# Side-chain swaps in a minibinder against a putative adhesin

The target is a putative adhesin from Enterobacteriaceae, and the sequence here may be one domain of it. Its site combines a long strand, available for backbone pairing, with a neighboring helical stretch.

Target sequence: MKTGTCASENAYRAEVPLYTSMLTQAMDYDRILAGSRSHQTGVNGENNSVRLSIQGGHLGHDNNGGIARGATPESSGSYGFVRLEGDLLRTEVAGMSLTTGVYGAAGHSSVDVKDDDGSRAGTVRDDAGSLGGYLNLTHTSSGLWADIVAQGTRHSMKASSDNNDFRARGWGWLGSLETGLPFSITDNLMLEPTTALYLAGTFPG

The starting minibinder, 69 residues long: MIEIDFDFDFPPDPGYVERPAEAAEAFREGKGEMIFLFMEKSGRIRIFDENGNPVLEIRIRIRYRWVLQ

Backbone model:
Amino acid sequence: MKTGTCASENAYRAEVPLYTSMLTQAMDYDRILAGSRSHQTGVNGENNSVRLSIQGGHLGHDNNGGIARGATPESSGSYGFVRLEGDLLRTEVAGMSLTTGVYGAAGHSSVDVKDDDGSRAGTVRDDAGSLGGYLNLTHTSSGLWADIVAQGTRHSMKASSDNNDFRARGWGWLGSLETGLPFSITDNLMLEPTTALYLAGTFPG
Amino acid sequence: MIEIDFDFDFPPDPGYVERPAEAAEAFREGKGEMIFLFMEKSGRIRIFDENGNPVLEIRIRIRYRWVLQ
């Protein structure tokens, strides 16, 4: 008997890895974008009031065995974005340097997704527009710093498979706190341990 | 700059869903929100020339990710 049951099951099987990968792809993009801003302040980089940056790289999730291995589809692809950011306030009080500002970005990502058995599930493409704000606080004598970011992103995603194409749109939000302490070992060498905490989410719409 | 990243997922991978048909339908209906917590520990090495310009930057990052919802 063929009442669409087999076709429906095949469609769901192909669509499910793509849907789950869409959320992960959006979150990875949002995190990468937010994390790319805070490390442009440096000794010779100067704290310019307006900064333009372009960044690209790899996106992916490998089934590498061991920790956290599960039914998650393997994926591989790339991303790129252009970001423009500007300081709104820069001031110093009591040995602390405070900088706040905003940024906007536009970018794209494309990821090929595989099913649990290694067969191709499809490709997810994402066009994203983002806005964010940041606050940096630096203790000028020691160099200890903290950076807080809040970011929102509009994702417009298209998924394509051998059997089906569909579109999904959604929003991403992200908040982060990062802190670090640079150590100048010599005049030519600096080491800087850092720690960051990100809380992020996505929702359709 | 050179970045070296390690990613660990806890507990199950963020892409996992127990009811795939229901997850797909919920997402199409504007549901299916996911929330992540990331923790990152990293170290940055910067090498400067005699004029103070950076000539090499290496960043090593270790990330832990939790799916909260």
């Amino acid at each position: 008997m063929k009442t669409g049951t087999c076709a429906s099951e095949n469609a769901y099987r192909a669509e499910v890895p793509l849907y789950t990968s869409m959320l992960t792809q959006a979150m990875d993009y949002d995190r990468i974008l937010a994390g790319s801003r805070s490390h442009q302040t440096g000794v010779n980089g100067e704290n310019n009031s307006v900064r333009l940056s372009i960044q690209g790289g790899h996106l992916g999730h490998d089934n590498n065995g061991g920790i956290a291995r599960g039914a998650t589809p393997e994926s591989s692809g790339s991303y790129g974005f252009v970001r423009l950011e500007g300081d709104l306030l820069r001031t110093e009080v009591a040995g602390m340097s405070l900088t706040t500002g905003v940024y906007g970005a536009a970018g794209h990502s494309s990821v090929d997704v595989k099913d649990d058995d290694g067969s191709r599930a499809g490709t997810v493409r994402d066009d994203a527009g983002s806005l964010g704000g940041y606050l940096n606080l630096t203790h000028t004598s020691s160099g200890l710093w903290a950076d807080i970011v809040a970011q929102g992103t509009r994702h417009s995603m298209k998924a394509s498979s051998d059997n089906n194409d569909f579109r999904a749109r959604g929003w991403g939000w992200l908040g982060s706190l990062e802190t670090g302490l640079p150590f100048s070992i010599t005049d030519n060498l600096m080491l800087e341990p850092t720690t960051a905490l990100y809380l992020a989410g996505t929702f359709p719409g | 700059m050179i970045e070296i990243d390690f990613d660990f997922d806890f507990p199950p991978d963020p892409g996992y869903v127990e009811r795939p048909a229901e997850a797909a339908e919920a997402f199409r209906e504007g549901k299916g929100e996911m929330i992540f917590l990331f923790m990152e520990k990293s170290g940055r090495i910067r090498i400067f020339d005699e004029n103070g310009n950076p000539v090499l930057e290496i960043r090593i990052r270790i990330r832990y990710r939790w799916v909260l919802q």

The binder lays its second strand along target residues Asn188 to Thr202 and rests its helix near target Tyr19 and Leu23. All structures and binding outcomes here come from computation, not measurement.

## Glutamine in place of Phe48

With glutamine in place of binder Phe48, predicted affinity stays where it was. The ring's packing against target Asn188, at one end of the paired strands, is lost, but the backbone hydrogen bonds to that residue survive. The ring appears dispensable, though the swap is not kept.

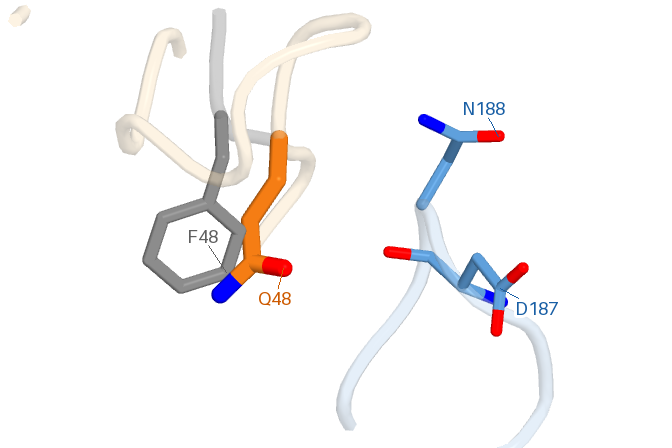
Glutamine in place of Phe48 near target Asp187 and Asn188, with the old side chain gray, the new one orange and target residues blue. Dashes in these pictures mark polar contacts in a single prediction; the description keeps to bonds found in a majority of the models.

## Methionine in place of Ile47, lysine in place of Arg59

Grafting methionine in place of Ile47 and lysine in place of Arg59 onto the starting binder leaves its predicted grip unchanged. Either residue at 47 only grazes target Asn188 and Leu189. On the binder's third strand, lysine gives up arginine's hydrogen bond to target His39, at no evident net cost. Neither swap is retained.

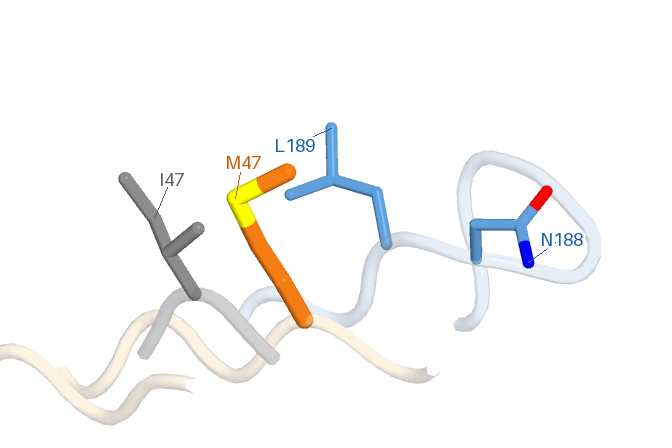
Methionine in place of Ile47, beside target Asn188 and Leu189.

## Lysine in place of Glu33

When it comes to lysine in place of binder Glu33, modelled binding holds steady. Both side chains lie against target Phe203, which suggests that this loop contact depends little on charge. Glu33 stays.

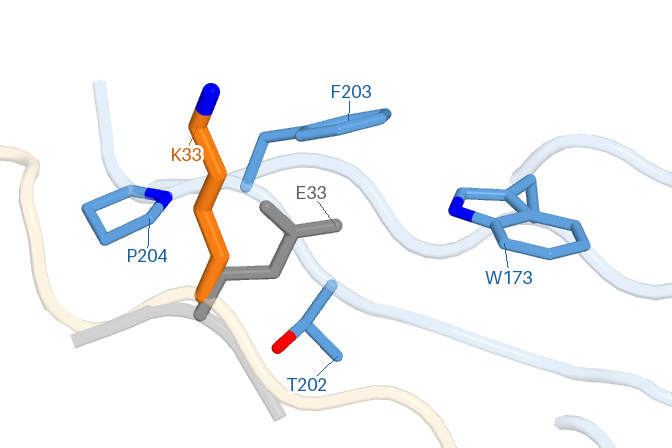
Lysine in place of Glu33, with target Trp173 and Phe203.

## Tyrosine in place of Phe27

The likely effect of tyrosine in place of binder Phe27 is that predicted binding gets neither stronger nor weaker. Phenylalanine reaches from the helix to target Leu23, Ala168 and Pro204. The mutant's placement is too uncertain to say what the added hydroxyl does, and Phe27 remains.

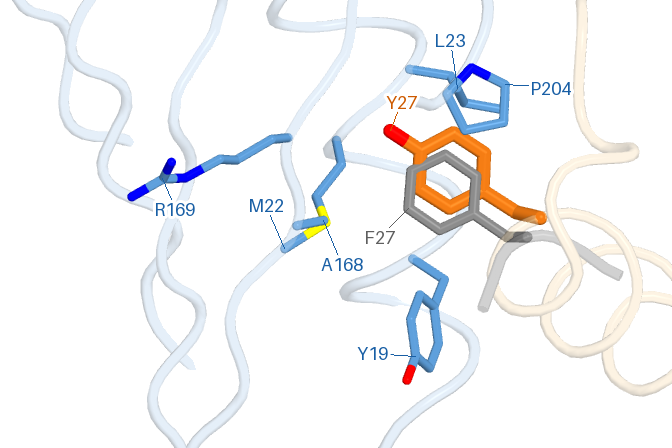
Tyrosine in place of Phe27, among target Tyr19, Leu23, Ala168 and Pro204.

## Tyrosine in place of Asp9

With tyrosine in place of binder Asp9, computed affinity is about the same. Aspartate, on the first strand, has no lasting contact with the target, whereas tyrosine meets target His61. The extra contact brings no clear benefit and the swap is dropped.

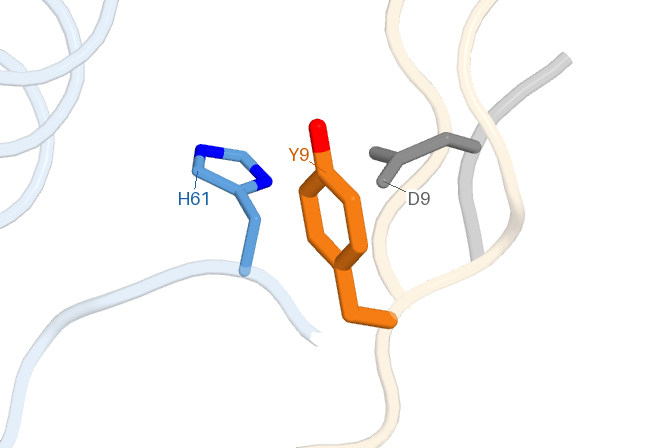
Tyrosine in place of Asp9, next to target His61.

## Arginine in place of Lys41

Putting arginine in place of binder Lys41 leaves the expected grip unchanged. Lysine only brushes target Thr194 and Thr195, and the mutant cannot be positioned reliably enough to compare contacts. The starting sequence is still the best design so far.

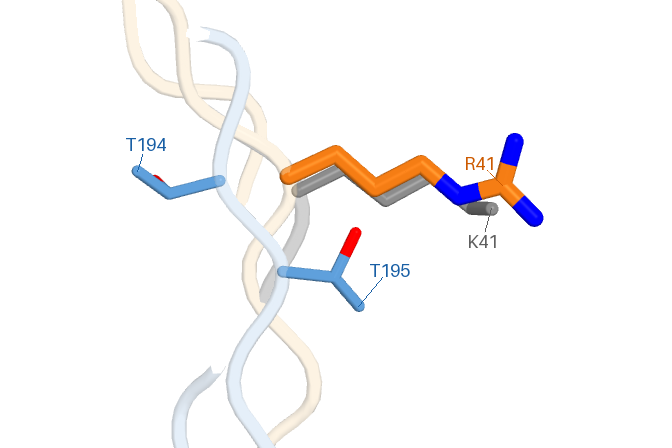
Arginine in place of Lys41, near target Thr194 and Thr195.

## Isoleucine in place of Met34, aspartate in place of Phe38

For the mutant with isoleucine in place of Met34 and aspartate in place of Phe38, predicted binding gets better. Isoleucine preserves methionine's packing against target Leu23 and its backbone hydrogen bond to target Thr202. Binder Phe38 lies against target Met27, Arg31 and Tyr198. Aspartate loses the first contact, forms a salt bridge with Arg31, and keeps both packing and backbone pairing with Tyr198.

Answering the arginine's positive charge is a plausible source of the gain, but this mutant cannot separate the two swaps. Both are carried forward.

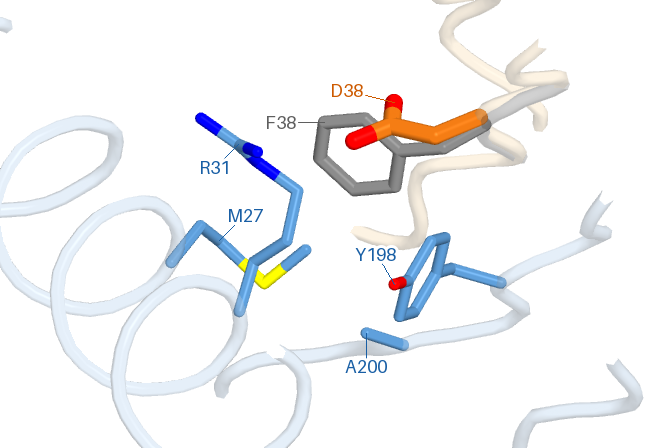
Aspartate in place of Phe38, with target Met27, Arg31 and Tyr198.

## Glutamate in place of Asp38

The predicted effect of glutamate in place of binder Asp38 is stronger binding. The salt bridge to target Arg31 and the contacts with target Tyr198 persist, and the side chain now also packs along the arginine. Its extra methylene probably lets it pair charges while covering more surface. Nearby, binder Leu37 takes over from Met39 in touching target Leu197. Glu38 joins the best design so far.

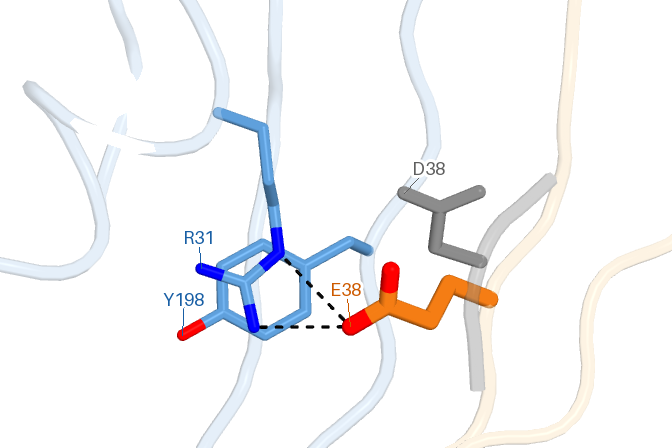
Glutamate in place of Asp38, beside target Arg31 and Tyr198.

## Leucine in place of Pro20

With leucine in place of binder Pro20, predicted affinity rises. Proline makes a backbone hydrogen bond to target Thr20 and touches target Thr20, Ile67 and Gly70, while leucine retains only the Thr20 packing. Further along the helix, however, binder Ala24 gains contact with target Thr20, and binder Phe27 with target Met157 and Phe203.

Proline constrains the backbone, so replacing it may let the helix settle more favorably. That would have to outweigh losses elsewhere, including binder Asp13's hydrogen bond to target His61. Leu20 is kept.

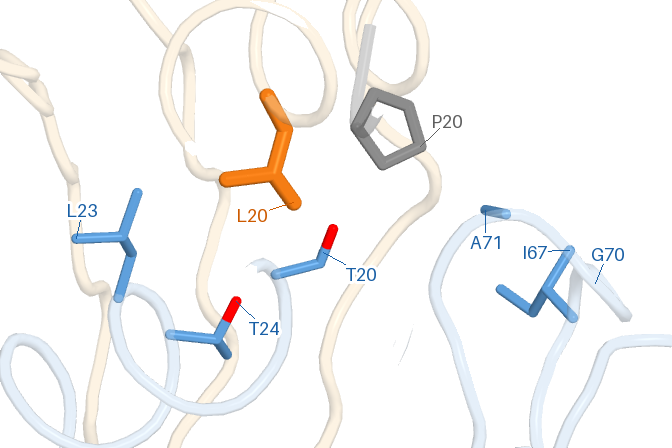
Leucine in place of Pro20, with target Thr20, Ile67 and Gly70.

## Threonine in place of Arg46

Grafting threonine in place of Arg46 onto the best design so far leaves its modelled grip unchanged. Both residues pair through the backbone with target Met190 and pack against it, so arginine's length and charge seem unnecessary. The swap is not adopted.

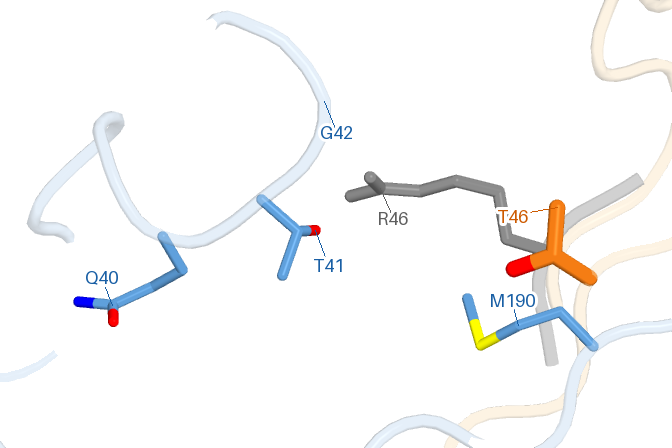
Threonine in place of Arg46, near target Gln40, Thr41 and Met190.

## Aspartate in place of Glu38, methionine in place of Glu40

As for aspartate in place of binder Glu38 together with methionine in place of Glu40, computed binding gets worse. Aspartate keeps the same partners, including the salt bridge to target Arg31. Methionine keeps backbone pairing with target Ala196 and adds packing against target Arg31 and Tyr198, but loses a backbone hydrogen bond to target Thr195.

Shortening one acid and removing another may suit this positively charged spot less well. Aspartate trails glutamate in the earlier comparison at 38, so methionine cannot be assigned the blame. Neither swap is kept.

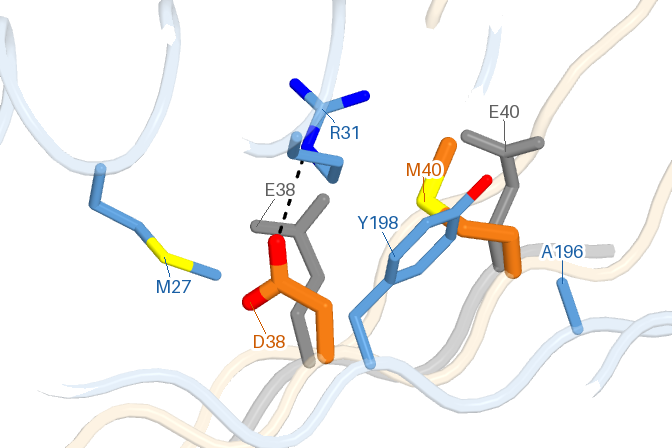
Aspartate in place of Glu38 and methionine in place of Glu40, with target Met27, Arg31, Ala196 and Tyr198.

## Methionine in place of Arg46

The expected effect of methionine in place of binder Arg46 is neither stronger nor weaker binding. Backbone pairing and packing with target Met190 again persist, now with a nonpolar side chain, which suggests a tolerant position. Arg46 stays.

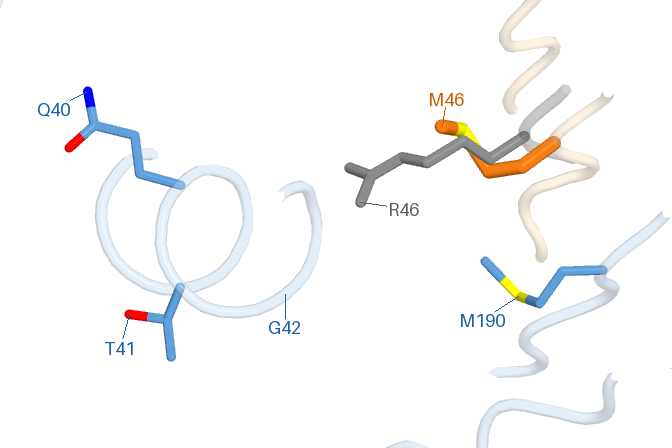
Methionine in place of Arg46, near target Gln40, Thr41 and Met190.

## Lysine in place of Glu38

With lysine in place of binder Glu38, predicted affinity falls. Backbone pairing with target Tyr198 holds, but the salt bridge gives way to a positive charge close to target Arg31. Binder Arg65 also loses its salt bridge to target Asp28 and its packing against target Met27. Repulsion is the likely explanation, consistent with the better showing of acids here. Glu38 is retained.

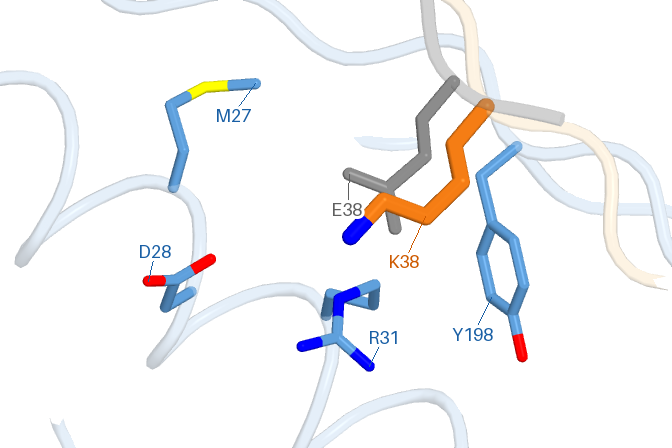
Lysine in place of Glu38, among target Met27, Asp28, Arg31 and Tyr198.

## Serine in place of Glu40

Putting serine in place of Glu40 loosens the binder's predicted grip. Pairing with target Ala196 remains, but the backbone hydrogen bond to target Thr195 disappears, as it does with methionine. That bond, or negative charge in the neighborhood of target Arg31, may be what glutamate contributes. The swap is dropped.

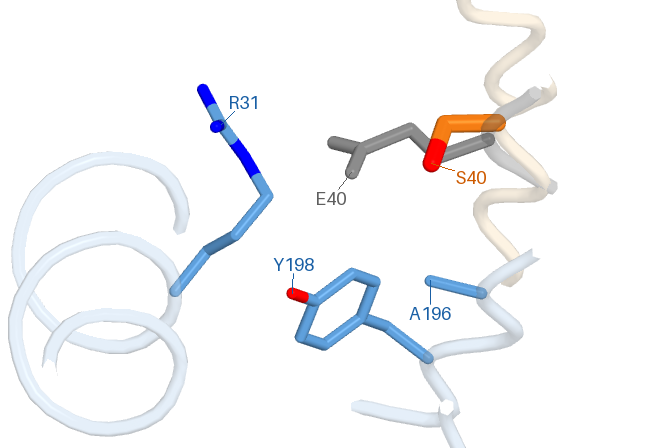
Serine in place of Glu40, with target Arg31, Ala196 and Tyr198.

## Leucine in place of Ile34

When it comes to leucine in place of binder Ile34, modelled binding gets far worse. Leucine still touches target Leu23 and pairs with the backbone of target Thr202, but no longer packs against that threonine. Binder Phe27 also loses target Ala168, and binder Glu38 and Arg65 both lose target Met27.

Isoleucine branches next to the backbone, which suits a strand, and moving the branch outward may disturb the surrounding fit. Unbranched methionine also lacks the Thr202 packing, however, and the contacts only partly explain so large a drop. Ile34 stays.

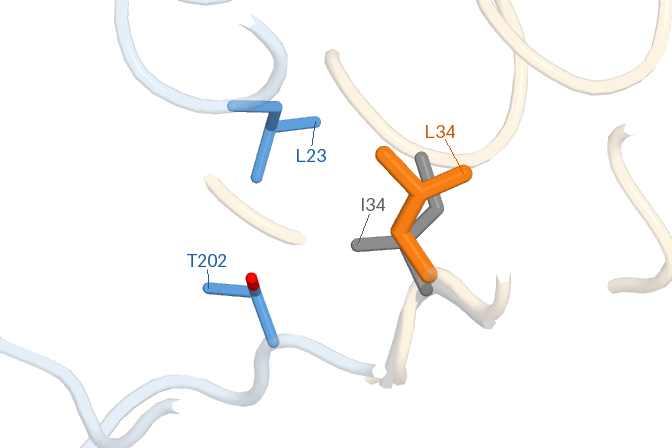
Leucine in place of Ile34, beside target Leu23 and Thr202.

## Glutamine in place of Phe48, revisited

The predicted effect of glutamine in place of Phe48, now on the best design so far, is again neither stronger nor weaker binding. Packing against target Asn188 goes while the backbone hydrogen bonds remain, just as on the starting binder. Phe48 is left in place.

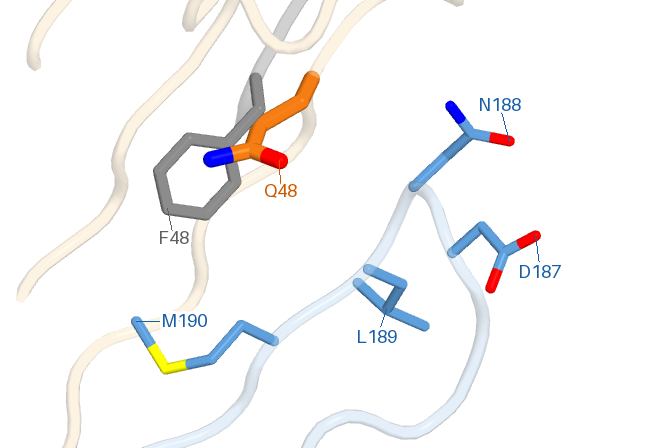
Glutamine in place of Phe48, alongside target Asp187 through Met190.

## The design with Leu20, Ile34 and Glu38

The best design overall has leucine in place of Pro20, isoleucine in place of Met34 and glutamate in place of Phe38. It is predicted to bind far better than the start, and its interface is modelled with confidence.

Its sequence: MIEIDFDFDFPPDPGYVERLAEAAEAFREGKGEIIFLEMEKSGRIRIFDENGNPVLEIRIRIRYRWVLQ

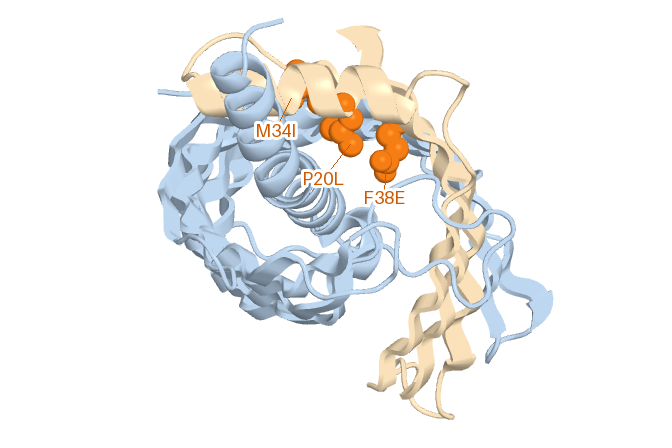
The whole complex, with the target pale blue, the binder pale orange and side chains that differ from the start as orange spheres.

The predictions favor a binder whose strand pairs with the target from Asn188 to Thr202, with particular side chains at a few places. At binder position 34 they favor isoleucine, fitted against target Leu23 and Thr202. At 38 they favor an acid facing target Arg31, glutamate more than aspartate, and at 40 another glutamate. In the binder's helix they prefer leucine to proline at 20, with an aromatic ring at 27 beside target Leu23 and Pro204.

Binder positions 46 and 48 appear to contribute mainly through the backbone, and the swaps tried at 9, 33, 41, 47 and 59 make little computed difference. The choices to avoid, on these predictions, are a positive charge at 38, serine for the acid at 40 and, above all, leucine at 34.